The target is an EthD domain-containing protein from the Sphingomonadaceae. The site is mostly a helical surface, mixing acidic and hydrophobic side chains, with neighbouring strands and a loop completing it. The binder is a 122-residue nanobody, and numbering runs sequentially along each chain, with no antibody scheme. Nothing here has been assayed: structures and effects on binding are all a model's predictions.

Target sequence: MMFKVMWLMKRKAGTSMQDLIDYYESTHSVLGAKLFKENNFRPVKYMRKYLHPMGDPMSEGENSRETEPEYDVAMEMWFHSREDFDRLVEFASSEAVADMIIADERRFLDRERRAVFILEEHETHFG

Starting nanobody: QVQLQESGGGLVQAGGSLRLSCAASGNTLGIFYMGWYRQAPGKERELVAGISSSGSTNYADSVKGRFTISRDNAKNTVYLQMNSLKPEDTAVYYCAVAELEGGGFRLRPSYWGQGTQVTVSS

Predicted starting complex, target first:
Amino acid sequence: MMFKVMWLMKRKAGTSMQDLIDYYESTHSVLGAKLFKENNFRPVKYMRKYLHPMGDPMSEGENSRETEPEYDVAMEMWFHSREDFDRLVEFASSEAVADMIIADERRFLDRERRAVFILEEHETHFG
Amino acid sequence: QVQLQESGGGLVQAGGSLRLSCAASGNTLGIFYMGWYRQAPGKERELVAGISSSGSTNYADSVKGRFTISRDNAKNTVYLQMNSLKPEDTAVYYCAVAELEGGGFRLRPSYWGQGTQVTVSS
Repeated sequence: MMFKVMWLMKRKAGTSMQDLIDYYESTHSVLGAKLFKENNFRPVKYMRKYLHPMGDPMSEGENSRETEPEYDVAMEMWFHSREDFDRLVEFASSEAVADMIIADERRFLDRERRAVFILEEHETHFG
Repeated sequence: QVQLQESGGGLVQAGGSLRLSCAASGNTLGIFYMGWYRQAPGKERELVAGISSSGSTNYADSVKGRFTISRDNAKNTVYLQMNSLKPEDTAVYYCAVAELEGGGFRLRPSYWGQGTQVTVSS
């Protein structure tokens, strides 16, 4: 069974969605992939899902108004087990590694507007 | 929300032993580290020992070889066995749990216990 984690993140103030995509894909995700490879971490998936708002005609009240989305990107990592994820967290949370990751995130993300989730999935199969 | 319940502090003579316990309850799914910190009067709170969910341990140099941290994942409980206690170990001991913050991989203590006094007399 896959173990899945999702981060919701907001781009840095004064930047566009394209600025976010450009930096995350060209720089930050490459840094992450290099860290995984060099330290023998092999997530099943490492995905960035950029969130483009879509109008909802069924929305009522405050939700029917044009508003700034709370988050711009959902990043997911998938692992074969919780233990694999815990090993990555233990490595990445060391002071030197965490400081490097955080410094890079500050270049393109608002670190005060984020959330992280372990995903519990329930699926309907269509035969 | 995580609640932490500490126990096991007290007064002990130098050379003696104490065992601290800390049980976590509530939404414990996101806990990646549990540990003990201590704060002596007039000093900053410092890490004593931590343990990851995989069992990896970390100790302050001043307690290595004397203190042992262990964890019961089924009970979400961490223990600190303190042997060969010295007067310098006198402090309020705090249980803490660390969660993964959104963005990056920083683990900082997110929830703290109320503290338990450990006093080591000479």

At the start, F32 in the nanobody's CDR1 lies against target R82, F85, D86 and V89, while CDR2 serines hydrogen-bond to target D86 and E90. CDR3 spans the helices, the strand residue W7 and the loop. Each mutant is made from the best design so far, the reference, and compared with it.

Under R106I, in CDR3, the interface is predicted to become far weaker. The arginine forms a salt bridge with target D99 and rests against I102, whereas the mutant cannot be placed reliably on the target. Isoleucine is short, branched and uncharged, so losing both reach and charge is the likely cause.

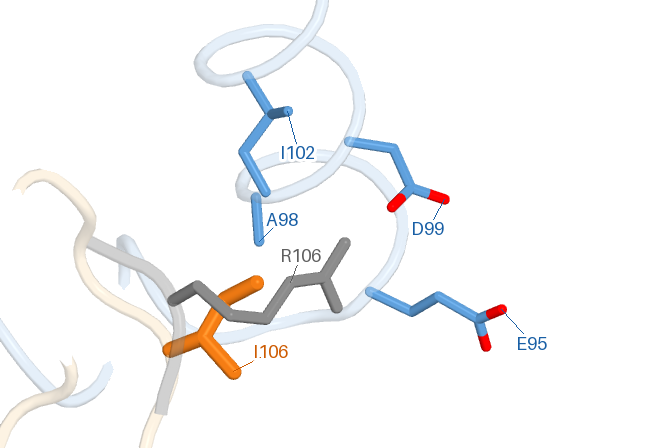
R106I near target E95, A98, D99 and I102, with the old side chain gray, the new one orange and target residues blue. Only one of the repeated predictions is pictured each time, with dashes for its possible hydrogen bonds; the description keeps to bonds found in a majority of the models.

R106M yields a binder expected to grip the target less firmly than the reference. Again there is no trustworthy pose. Methionine resembles arginine's long, flexible stem, which may explain why it costs less than isoleucine, but it offers target D99 no charge.

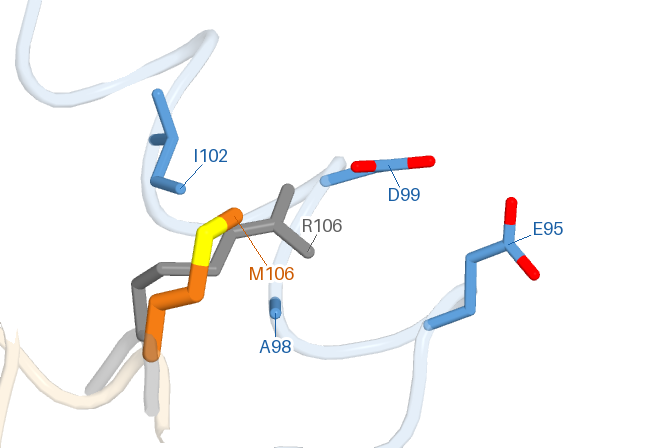
R106M beside target E95, A98, D99 and I102.

The modelled interaction between the target and the L100V/F105V mutant suffers badly. In the reference CDR3, L100 only grazes the target, while F105 sits among target W7, L88, V89 and A92. With both shortened, the binding mode is uncertain. I suspect the missing ring, since valine cannot fill the same space, but the swaps are not separated.

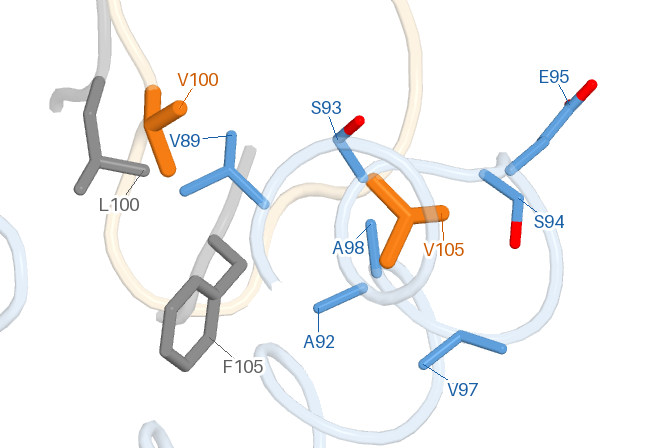
L100V/F105V laid onto the earlier design's pose, near target V89, A92, S93 and A98.

With Y33K/G102N, predicted binding improves, and this mutant becomes the reference. Position 33, in CDR1, makes no consistent contact as either residue. Position 102, in CDR3, keeps its backbone hydrogen bond to target R114, and the neighbouring G103 gains one to target W7. Asparagine is less flexible than glycine and may steady the loop, although this pair alone cannot assign the credit.

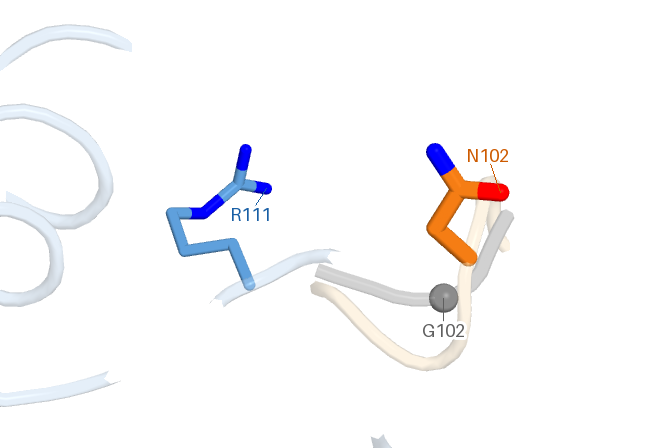
G102N near target R111, with the old binder laid onto the new pose.

For the binder carrying F105Y, the computed association is strongly disfavored relative to the reference. The ring still touches target W7 and A92, but exchanges V89 for I101. Tyrosine adds only a hydroxyl, and that group finds no evident hydrogen-bond partner. It probably displaces the ring within a hydrophobic recess that suits phenylalanine.

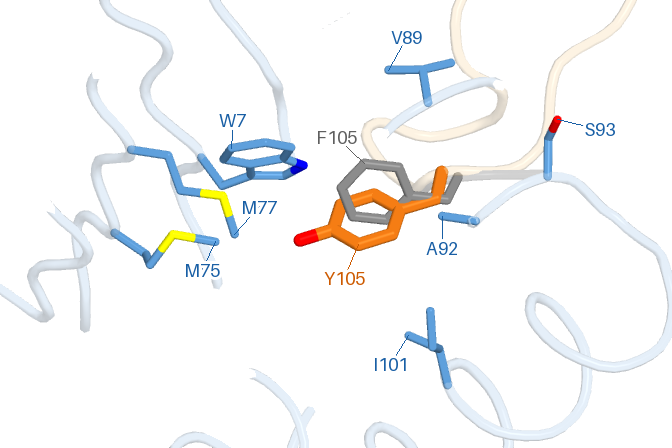
F105Y among target residues including W7, V89, A92 and I101.

S53R/R106Y leaves predicted affinity diminished. In CDR2, R53 replaces the serine's hydrogen bond to target D86 with a salt bridge, but also brings its positive charge close to target R82. In CDR3, Y106 lies against target A98 and I102 and hydrogen-bonds to D99, where arginine supplies a salt bridge. Repulsion at one position and a lost ion pair at the other could each contribute.

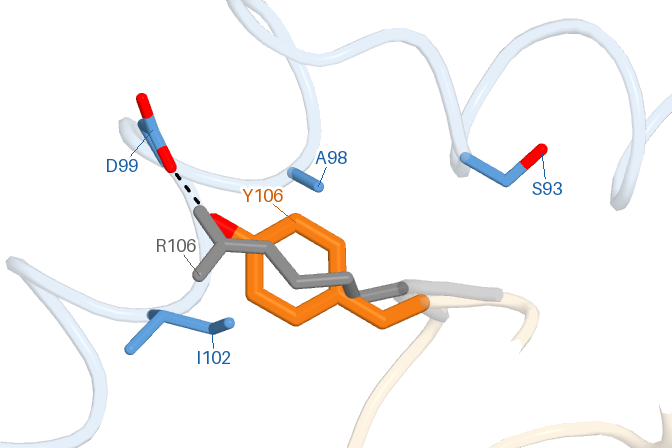
R106Y with target S93, A98, D99 and I102.

Under S54T/E99G, the interface is expected to become stronger, and both swaps enter the reference. T54, in CDR2, keeps the hydrogen bond to target E90 and adds packing against D86, R87 and E90, as one might expect from a retained hydroxyl and an extra methyl. Meanwhile, binder S52 loses its hydrogen bond to E90, and S53 its packing against D86. Binder position 99, in CDR3, has no stable contact before or after. Threonine is the more visible explanation, but glycine could help through loop shape.

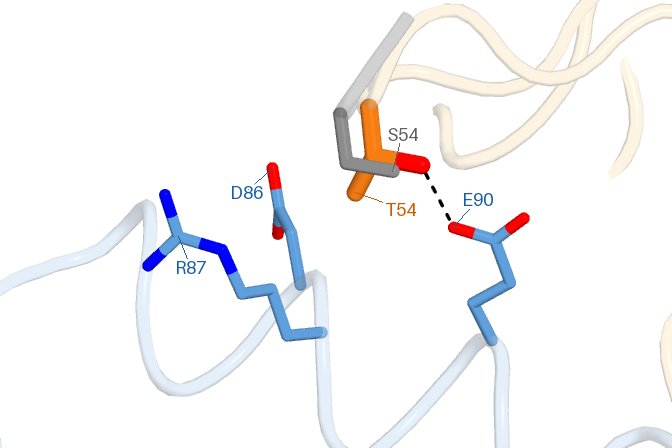
S54T against target D86, R87 and E90.

F32L/R106D yields a binder predicted to hold the target much less firmly. L32 merely brushes target R82, F85, D86 and V89, the patch that phenylalanine covers. D106 loses both the D99 salt bridge and the I102 contact, and its negative charge is presumably unwelcome near that target aspartate. Elsewhere, binder L100 shifts from target V89 to F85 and I118, and N102 loses its bond to target R114. Either swap could do substantial damage.

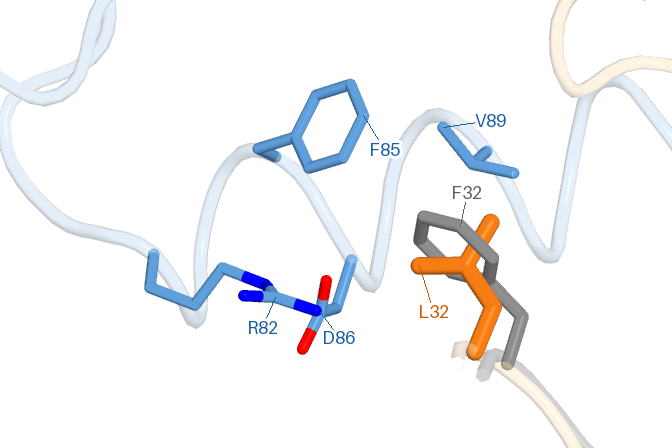
F32L over target R82, F85, D86 and V89.

The computed interaction between the target and the N102G mutant suffers. This reversion leaves K33 in place, so it shows that the asparagine itself contributes in this background. Both residues make the backbone bond to target R114, and the differences lie elsewhere: binder L29 leaves target I118, while L107 gains contact with target V89. The local contacts do not explain the loss, though a floppier loop would fit.

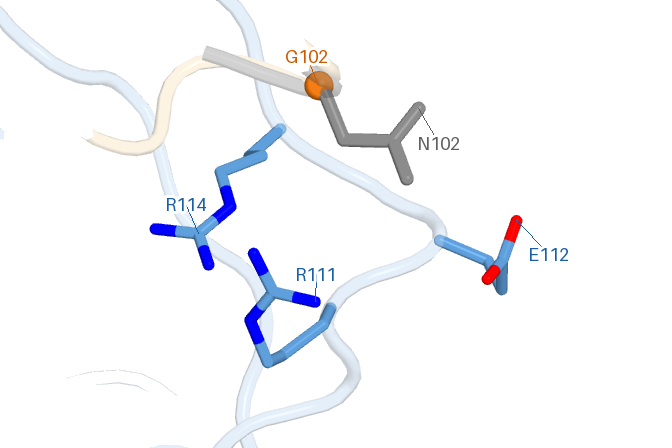
N102G beside target R111, E112 and R114.

With F105Y, now made in the reference that includes T54 and G99, predicted binding declines. The tyrosine touches target A92 and I101 but gives up W7 and V89, and binder L100 also loses V89. The penalty is milder than before, which the contacts do not account for. In both backgrounds, however, the hydroxylated ring trades V89 for I101.

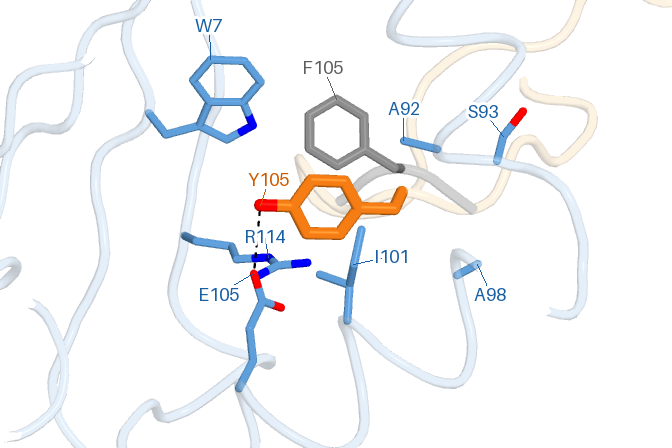
F105Y with target residues including W7, A92, I101 and E105.

For the binder carrying F32H/L100W, the modelled association is heavily disfavored. The smaller, more polar H32 keeps target D86 and V89 but loses R82 and F85. W100 spreads over target W7, F85, V89 and V116, where leucine touches only V89. Some hydrogen bonds appear elsewhere, yet binder F105 comes off target V89 and L29 off I118. My reading is that the indole's added surface cannot make up for a weakened CDR1, and it may also crowd its neighbours.

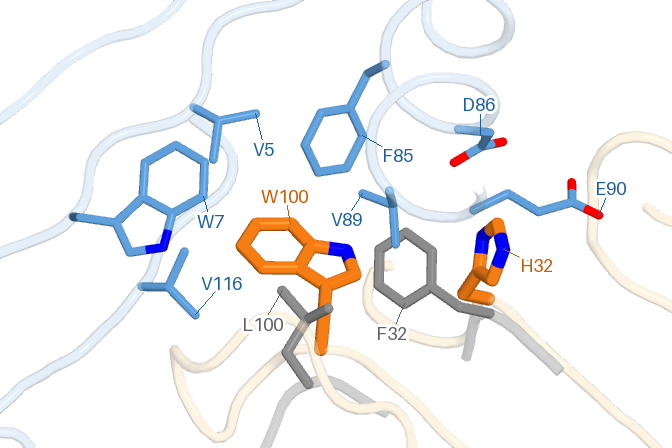
F32H/L100W with target residues including W7, F85, D86, V89 and V116.

S52F leaves predicted affinity improved and is carried into the reference. The CDR2 serine scarcely reaches target E90 at this stage, whereas phenylalanine lies against it. Glutamate has methylene groups beneath its carboxylate, and the ring plausibly covers these while leaving the charged tip available to binder T54 and S56.

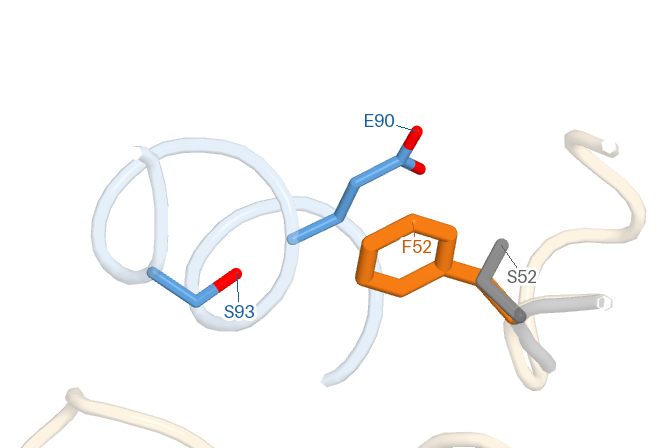
S52F next to target E90 and S93.

Under R106Q/L107G, the interface is expected to become much weaker. Q106 touches target A98 and I102 but cannot form the salt bridge to D99. Next to it in CDR3, glycine removes the leucine side chain that covers target V89 and S93. The backbone bonds from binder N102 to target R114 and from G103 to W7 also disappear, despite new contacts at binder L100 and F105. That suggests a rearranged loop as well as lost charge and packing.

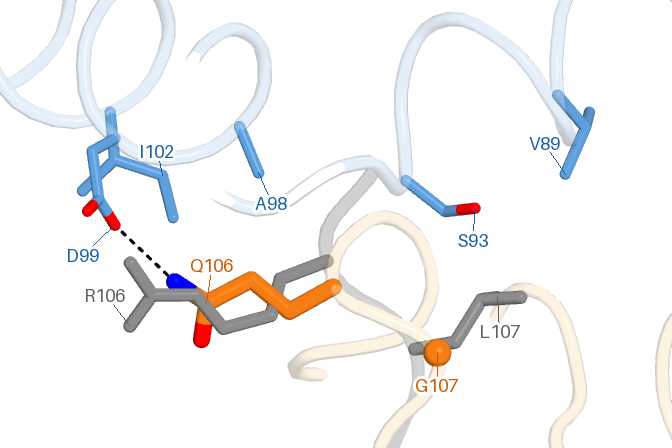
R106Q/L107G with target V89, S93, A98, D99 and I102.

L29H/L100Y yields a binder computed to grip less firmly than the reference. H29, in CDR1, preserves the backbone bond to target R82 and the contact with I118. Y100 leaves target V89 for W7 and V116, and hydrogen-bonds to W7. The contacts give no clear reason for the decline; uncovering V89 or setting a polar ring against I118 might be responsible.

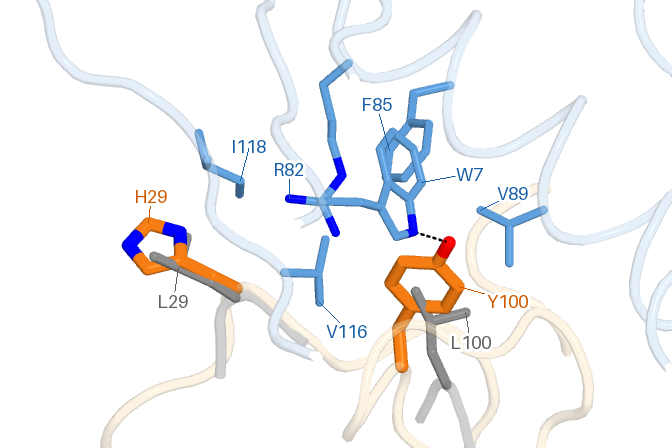
L29H/L100Y with target W7, R82, F85, V89, V116 and I118.

The predicted interaction between the target and the F52M/G103T mutant suffers. M52 still rests on target E90, but T103 loses the backbone bond to target W7 and only skims R111. Binder N102 loses its bond to target R114, and R106 and L29 lose their packing against I102 and I118. A branched residue may distort a turn that glycine allows, though the missing ring at 52 could matter too.

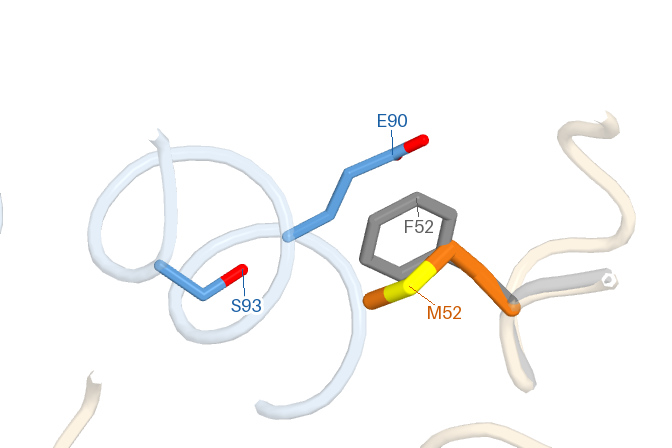
F52M beside target E90 and S93.

The best design is therefore Y33K/S52F/S54T/E99G/G102N, which is predicted to bind far better than the starting nanobody. Its interface is modelled with confidence and includes a hydrogen bond from N102 to target E112, another possible reason for preferring asparagine there.

Final nanobody: QVQLQESGGGLVQAGGSLRLSCAASGNTLGIFKMGWYRQAPGKERELVAGIFSTGSTNYADSVKGRFTISRDNAKNTVYLQMNSLKPEDTAVYYCAVAGLENGGFRLRPSYWGQGTQVTVSS

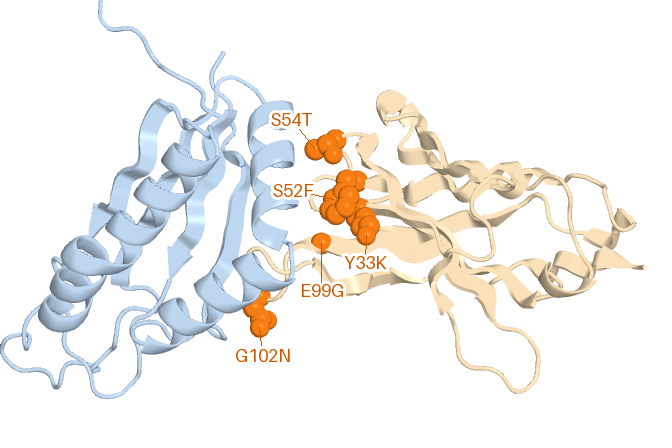
The final complex, with the target pale blue, the binder pale orange and side chains that differ from the start as orange spheres.

For this target, the predictions favor a hydrophobic centre around target V89, supplied by binder F32, L100, F105 and L107. Position 105 does best with an unsubstituted phenyl ring, and position 106 with arginine, which can both pair with target D99 and lie along I102. The case for keeping L29, F32, L100, G103 and L107 is less direct, because each is changed only alongside another swap. In CDR2, the favored arrangement surrounds target D86 and E90 with small hydroxyl residues, S53, T54 and S56, and adds aromatic packing from F52. In CDR3, it is asparagine at 102 followed by glycine, with their backbones bonded to target R114 and W7.

The predictions argue against a neutral or acidic residue at 106 and a tyrosine at 105. More tentatively, they discourage smaller residues at 32 or 107, a positive charge near target R82, branching at 103, and large aromatics at 100, whose extra contacts do not come with better predicted binding.